Substitutions in a minibinder against a bacterial C_GCAxxG_C_C family protein

The starting design was a 90-residue minibinder, modelled with its second and third helices lying against a largely helical face of a bacterial C_GCAxxG_C_C family protein.

Target sequence: MTPKDMRKKAVVMMAVQKFHCSQAIAIVGQEKLEKDNDDLIRAMGAFGGGLGGNGEVCGALAGGLAVLGLRYSRAHQEEKENPQMWGAAEELVRRFRDEIVKQNGSILCRDISCVDWKNREQVKAFYNGEKVKDCIRIVGETAMLVGELLERR

Starting binder sequence: GYEVDGERLIVEVFRDEDGDKVMRFNLENLEDESDIDLIAEIILNNLDDEDIPKEKKVEILHSALAVAIIYGSDELEKIVSEKLLEIINQ

The predicted pose of the binder on its target:
């Protein structure tokens, strides 16, 4: 599964299968790592809408960090976390900010989507209009960036 | 359905178990701009079908939006966006 394949699949997961942005990244990222953990995908669900619909950090970025954690972090006392995690995470956040959401000037969902998730009319306009396309593109580009990082590092 | 050269089924049209008319795009079968143009033509000419429920039309349009984003088609993206606005205003 190439980074370009990850881009395509993440777009489909969000636009067609209706997963949250955080979930779409985790789905393709764990597949790249040859993992199959449903609980990870469920765990990413509440990161949607910028941390539980609060317009905070973009869920695609959160999902990407979760994928880096799958590769580099630990879950058991006897395991040793790979210190390369911090360099990979720094690069993901920096390139997300500077390359993927550069025109928005922010990594926050409220600034990227221009949606107040507590405003029903704005949410309807997002899903049934053109605003959703920006987030779908960002999910695809973030999935590709995660895939490139996983191959290079 | 809609096929290219009888080899590549790119759009399936069928009735689901509730009797609702459904369109599905086979994204893995898309190869070139003529396939994208065919999807755009189908959206413009066939989505006004009264047998397709409004909710299903939105789902179809979201699938076409995925195609537009994946293949970088500004034209298909514009068509889909305009059609979504048209449907939500009904």
């Amino acid at each position: 599964m190439t980074p370009k394949d990850m881009r395509k699949k993440a777009v489909v997961m969000m636009a067609v299968q209706k997963f949250h942005c955080s979930q779409a990244i985790a789905i393709v990222g764990q597949e790249k790592l040859e993992k199959d953990n449903d609980d990870l995908i469920r765990a990413m669900g509440a990161f949607g809408g910028g941390l539980g619909g609060n317009g905070e950090v973009c869920g695609a970025l959160a999902g990407g960090l979760a994928v880096l954690g799958l590769r580099y972090s630990r879950a058991h006392q006897e395991e040793k976390e790979n210190p390369q995690m911090w360099g990979a995470a720094e690069e993901l956040v920096r390139r997300f900010r500077d390359e993927i959401v550069k025109q928005n000037g922010s990594i926050l969902c409220r600034d990227i989507s221009c949606v107040d998730w507590k405003n029903r009319e704005q949410v309807k306009a997002f899903y049934n209009g053109e605003k959703v396309k920006d987030c779908i593109r960002i999910v695809g580009e973030t999935a590709m960036l995660v895939g490139e990082l996983l191959e290079r590092r | 359905g809609y096929e290219v050269d009888g080899e590549r089924l790119i759009v399936e049209v069928f009735r689901d178990e509730d009797g609702d008319k459904v369109m599905r795009f086979n994204l893995e079968n898309l190869e070139d701009e003529s396939d994208i143009d065919l999807i755009a033509e189908i959206i413009l000419n066939n989505l006004d079908d009264e047998d397709i429920p409004k909710e299903k039309k939105v789902e179809i349009l979201h699938s076409a939006l995925a195609v537009a984003i994946i293949y970088g088609s500004d034209e298909l993206e514009k068509i889909v966006s305009e059609k979504l606005l048209e449907i939500i205003n009904q």

On binder helix 2, H62 hydrogen-bonded to target K18 and the backbone of target Y127, and L65 rested against target K133. Binder I69 packed against target I136 and R137, and I70 against target K8 and V11, while the backbone of each isoleucine hydrogen-bonded to target R7. On helix 3, E77 formed a salt bridge with target K133, S81 lay against target E130, and L84 and I88 met target N128.

All structures and binding effects were computed, not measured. Each candidate was made from, and compared with, the best design so far, termed the working design. Substitutions always refer to the binder.

1. The first candidate combined H62E, I69V and L84M, and was predicted to hurt binding severely. No reliable pose was obtained. The substitutions replaced the histidine bonded to target K18, shortened the side chain against target I136, and altered the one against target N128. Their separate effects could not be resolved, and the starting design was kept.

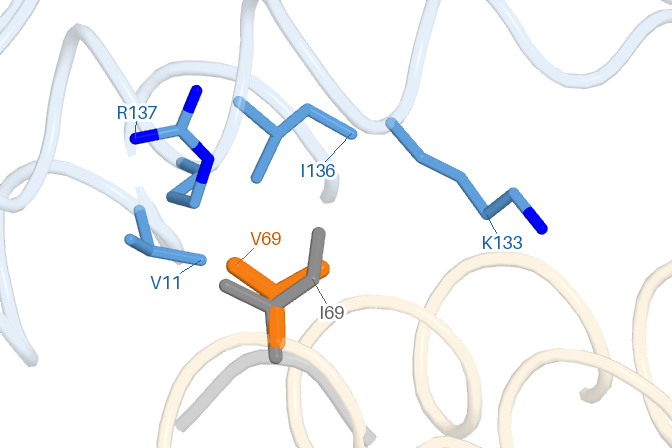
I69V near target V11, K133, I136 and R137, with the old side chain in gray, the new one in orange and target residues in blue. In every panel, a dashed line is a polar contact in that particular model; only those that persist from model to model count as bonds in the text.

2. As for V58I with L65N, the binder ended up with far weaker predicted binding. V58, on helix 2, had only grazed target N128, whereas L65 had packed against target K133. Asparagine may be a poor partner for the hydrocarbon stem of a lysine, but the candidate had no dependable pose in which to check this.

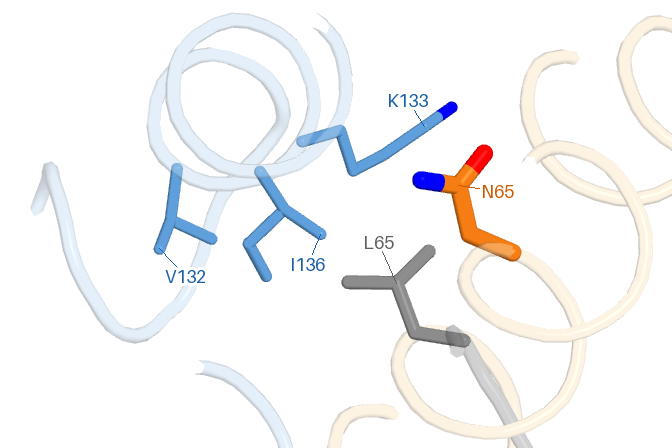
L65N beside target V132, K133 and I136.

3. The L27E and L65H variant showed a large loss in computed affinity. Loop residue L27 had lightly touched target V12, and L65 had lain on target K133. Both leucines gave way to more polar residues, plausibly at a cost in hydrophobic contact, although the model could not place the binder with confidence.

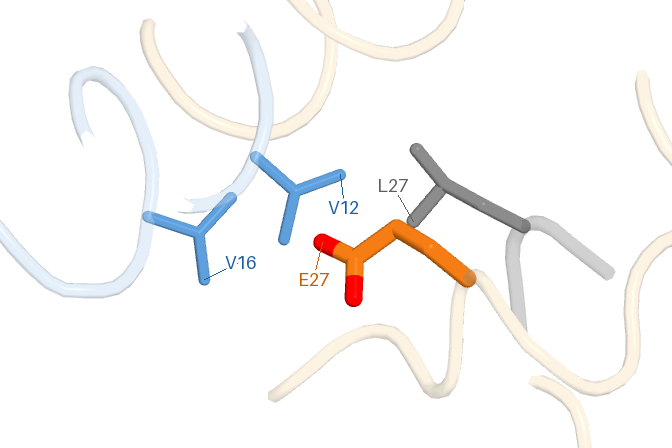
L27E beside target V12 and V16.

4. The predicted affinity of the L85R variant came out ahead. On helix 3, the leucine had scarcely reached target N128, whereas the arginine packed against target E130 and formed a salt bridge with it. A long, positive side chain thus appeared to suit this acidic spot. L85R was carried forward.

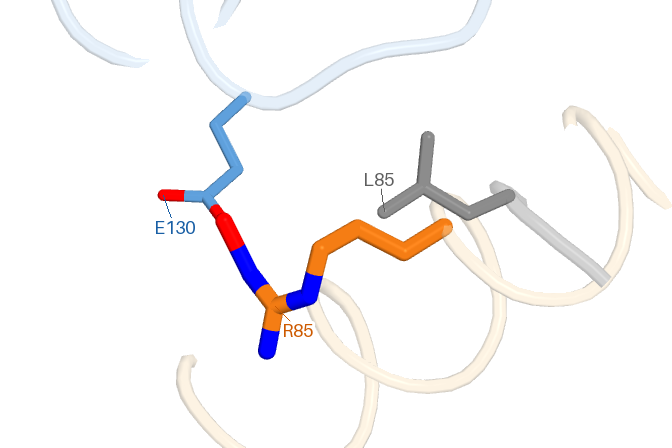
L85R with target E130.

5. In this binder, E77G sharply reduced predicted binding. In the working design, E77 had packed against target K133 and formed salt bridges with it and target R137; glycine kept only a faint contact with K133. Glycine also tends to destabilize helices, so the loss need not have come from removing the charge.

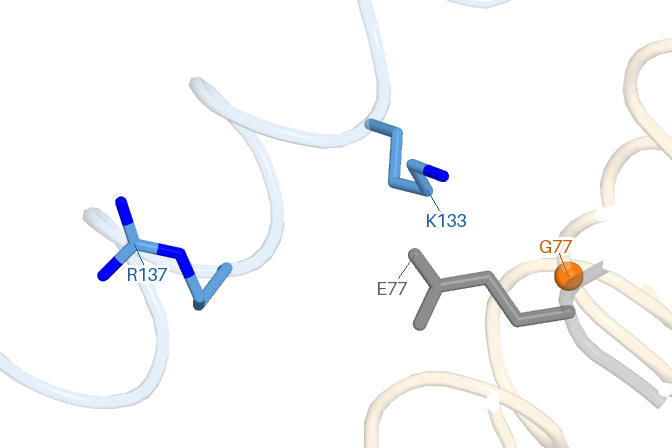
E77G with target K133 and R137.

6. Next came I69V with E77K, which was expected to hurt binding greatly. Valine shortened the side chain that had packed against target V11 and I136, and lysine brought positive charge to a position facing target K133 and R137. Poorer packing and repulsion were both possible causes, but no credible pose emerged.

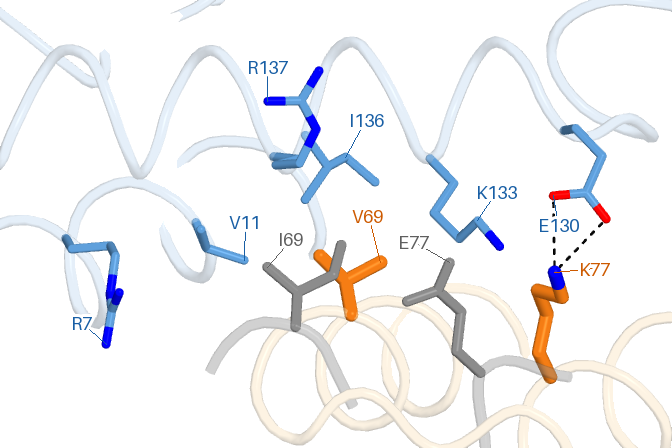
I69V and E77K among target R7, V11, E130, K133, I136 and R137.

7. With L65W and I88H, the binder ended up binding much worse in the model. Tryptophan extended the leucine's contact with target K133 to G129, E130 and V132. However, H88, on helix 3, only brushed target N128, where isoleucine had packed, and binder E77 lost its salt bridge to target R137. The bulky ring may have disturbed the fit, though its effect was not isolated.

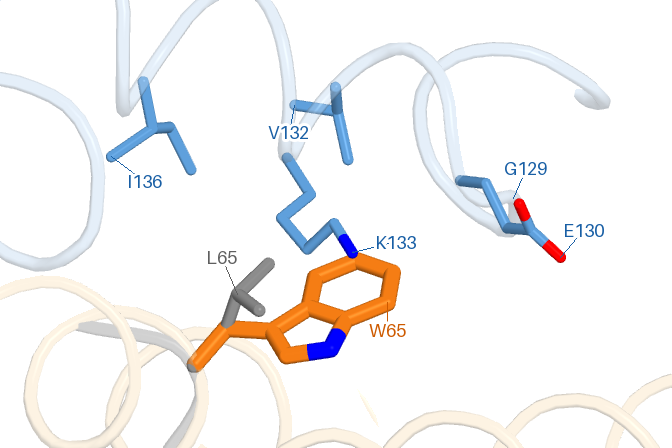
L65W among target G129, E130, V132, K133 and I136.

8. The V58I and A66P variant gave a large loss in predicted affinity, with no trustworthy pose. V58 had lain at the margin of target Y127 and N128, and A66 just within reach of target V11, A15 and V16. Proline lacks the amide hydrogen that a helix needs and may have distorted helix 2, although V58I could also have contributed.

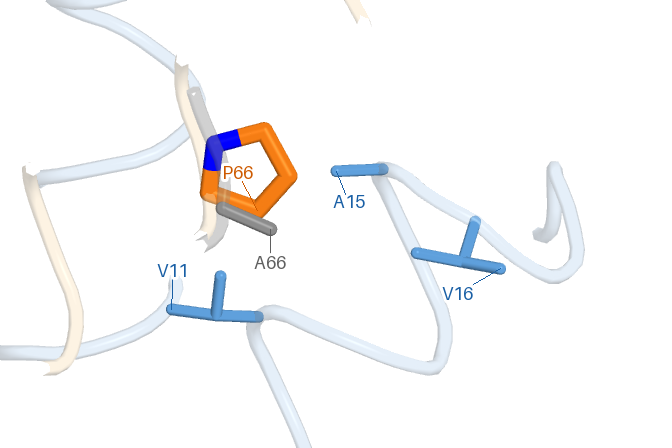
A66P facing target V11, A15 and V16.

9. The computed affinity of the E77M variant came out about even. Methionine gave up the salt bridges to target K133 and R137 and made only marginal contact with K133, so those bridges appeared dispensable. Given the glycine result, a long, helix-compatible side chain may have mattered more than negative charge. E77 was retained.

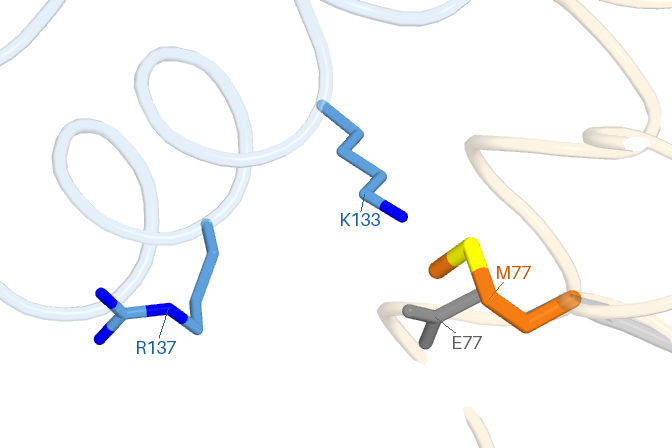
E77M with target K133 and R137.

10. Together, L27P, L30V and I88N boosted predicted binding. P27 packed against target V12 as the leucine had in the working design, and loop position 30 had no stable target contact before or after. N88 replaced packing against target N128 with a hydrogen bond to its backbone, a reasonable role for an amide beside a polar loop. The gain could not be assigned to one substitution, and all three were carried forward.

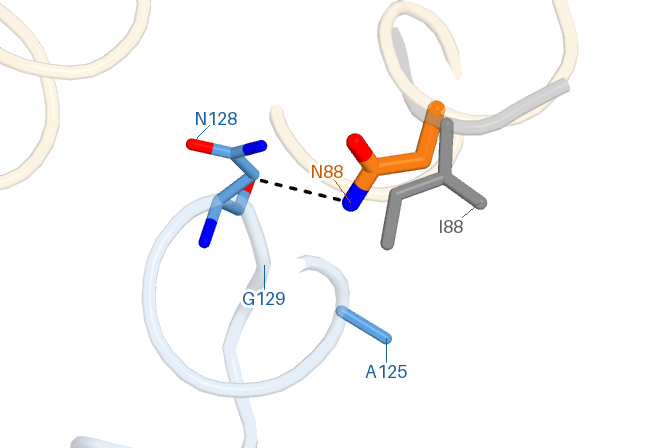
I88N near target A125, N128 and G129.

11. The next substitution, E77A, was predicted to hurt binding. Alanine still packed against target K133 but formed no salt bridges. Elsewhere, binder H62 switched its hydrogen bond from the backbone of target G129 to that of Y127, V58 and S81 lost packing, and L84 and N88 gained contacts with target N128. Contacts alone did not explain why alanine fared worse than methionine had, though side-chain length may have mattered.

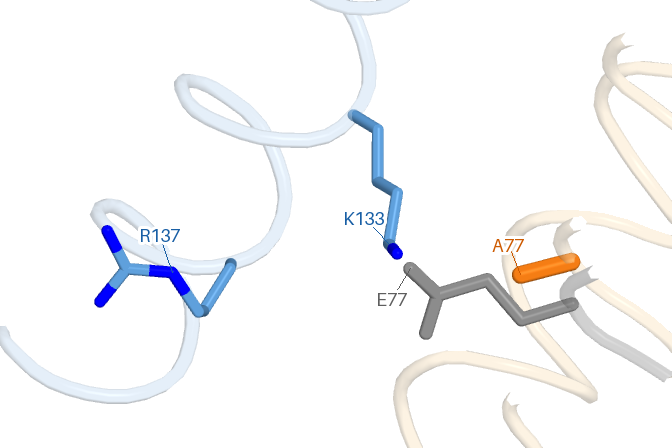
E77A with target K133 and R137.

12. As for E28T with I70N, the binder ended up with weaker predicted binding. Loop residue E28 had packed against target K8, whereas threonine made no lasting contact. N70 still lay against target K8 and V11 and bonded to the K8 backbone, but the backbone hydrogen bonds from binder positions 69 and 70 to target R7 disappeared. Binder H62 again shifted from target G129 to Y127, and S81 lost a hydrogen bond to target E130. The new polar contact seemingly did not offset these changes.

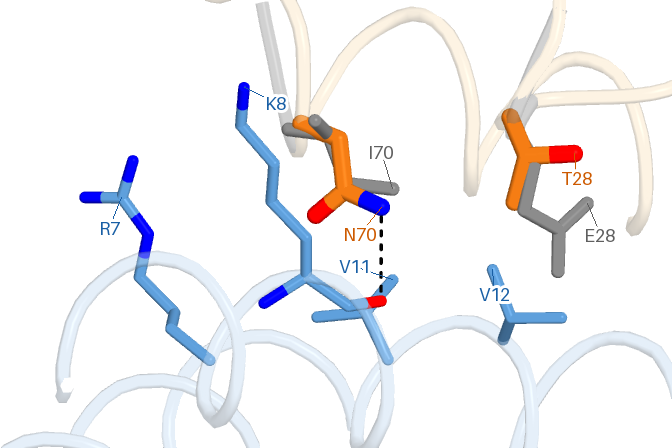
I70N and E28T near target R7, K8, V11 and V12.

13. The F25I and G72E variant showed a gain in computed affinity. Position 25, on strand 2, had no persistent target contact with either side chain. In the loop after helix 2, glycine had also lacked one, but E72 formed a salt bridge with target R7. This pairing was the likelier source of the gain, which came despite binder P27 losing its packing against target V12. Both substitutions were carried forward.

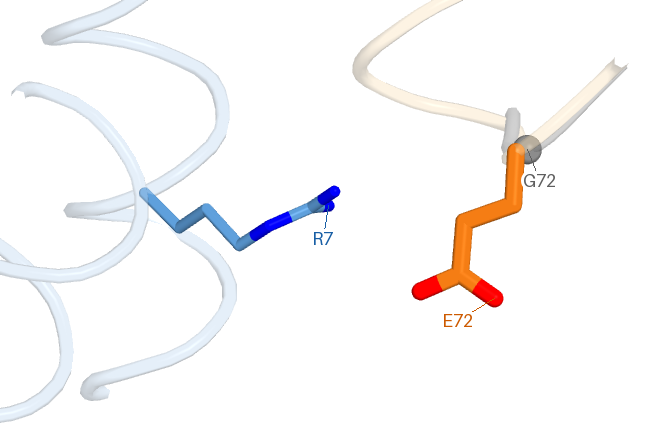
G72E with target R7.

14. The predicted affinity of the D5E, N45E and Y71W variant came out roughly even. Loop position 5 and helix 1 position 45 stayed clear of the target, and on helix 2, tryptophan lost the tyrosine's slight contact with target K8. Binder E28 gained packing against target V12, while N88 lost its bond to the target N128 backbone. The working design was unchanged.

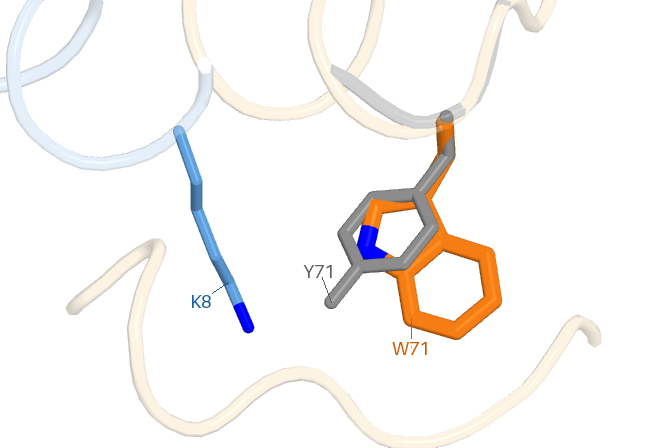
Y71W near target K8.

15. In this binder, N45E with H62K reduced predicted binding. Histidine had hydrogen-bonded to target K18 and the G129 backbone and packed against target V132. Lysine instead bonded only to the target Y127 backbone, and a new salt bridge from binder E59 to target K18 did not appear to compensate. Because N45E made no contact and had featured in a neutral candidate, H62K was the more probable cause.

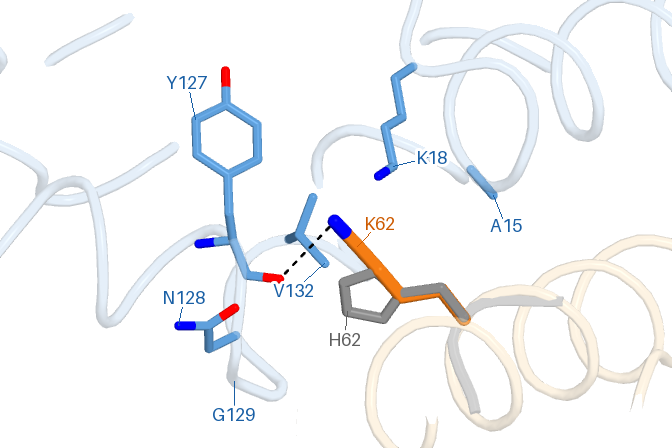
H62K among target A15, K18, Y127, N128, G129 and V132.

16. The combination of E31K, I39V and L47I left predicted binding essentially unchanged. Positions 31 and 47 lay in loops and position 39 in helix 1. None engaged the target steadily before or after, which probably explained why even a charge reversal was tolerated. The substitutions were not adopted.

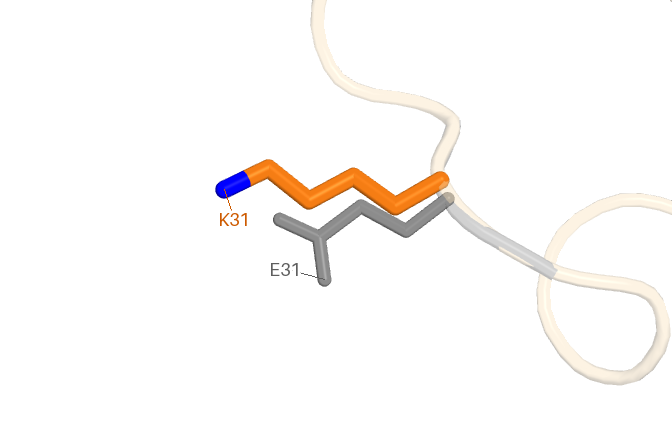
E31K, with no target residue close enough to be drawn.

17. With A66V, I69Q and I70W, the binder ended up with far poorer computed binding and no convincing pose. On helix 2, valine added bulk near target V11, A15 and V16, glutamine put a polar group where isoleucine had met target V11, I136 and R137, and tryptophan enlarged the residue against target K8 and V11. Any of these could have spoiled the fit.

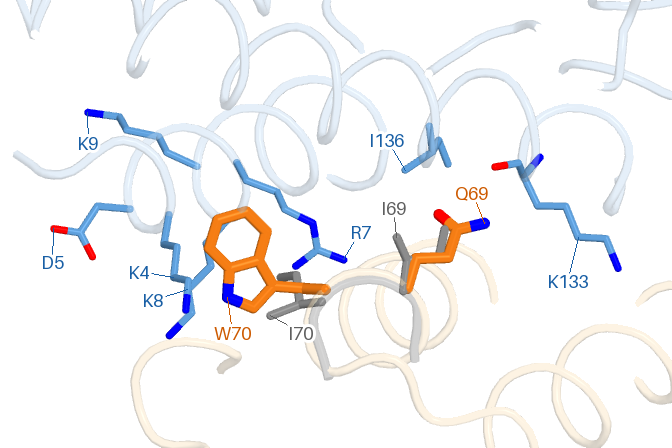
I69Q and I70W, laid onto the working design's pose, near target K4, D5, R7, K8, K9, K133 and I136.

The best design overall was candidate 13, carrying F25I, L27P, L30V, G72E, L85R and I88N. It was predicted to bind far better than the starting design, with a confidently modelled interface.

Final binder sequence: GYEVDGERLIVEVFRDEDGDKVMRINPENVEDESDIDLIAEIILNNLDDEDIPKEKKVEILHSALAVAIIYESDELEKIVSEKLREINNQ

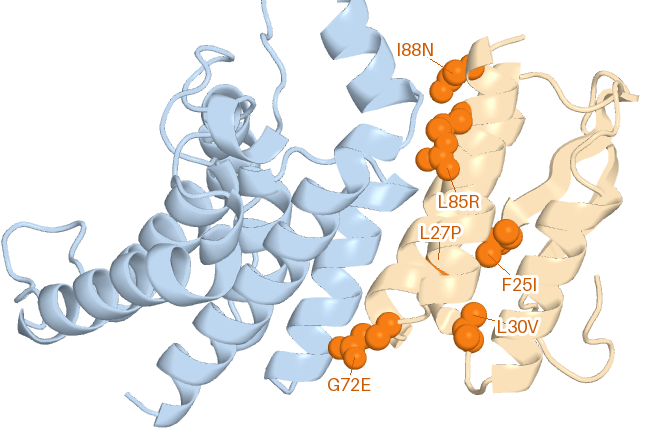
The final complex, with the target in pale blue, the binder in pale orange and side chains that differ from the start as orange spheres.

Against this target, the predictions favored an intact binder helix 2, with H62 bonding to target K18 and the loop around G129, and medium-sized aliphatic side chains at 65, 69 and 70 covering target K8, V11, K133 and I136. Around this core, they favored complementary charges: arginine at 85 for target E130 and, probably, glutamate at 72 for target R7. Position 77 accepted a long side chain, glutamate or methionine, and asparagine at 88 was compatible with the target N128 backbone.

The predictions disfavored glycine or alanine at 77. They also disfavored candidates with lysine at 77, a charged residue at 62, proline or valine at 66, valine at 69, or polar or bulky replacements at 65, 69 and 70, although these were tested only in combination with other substitutions.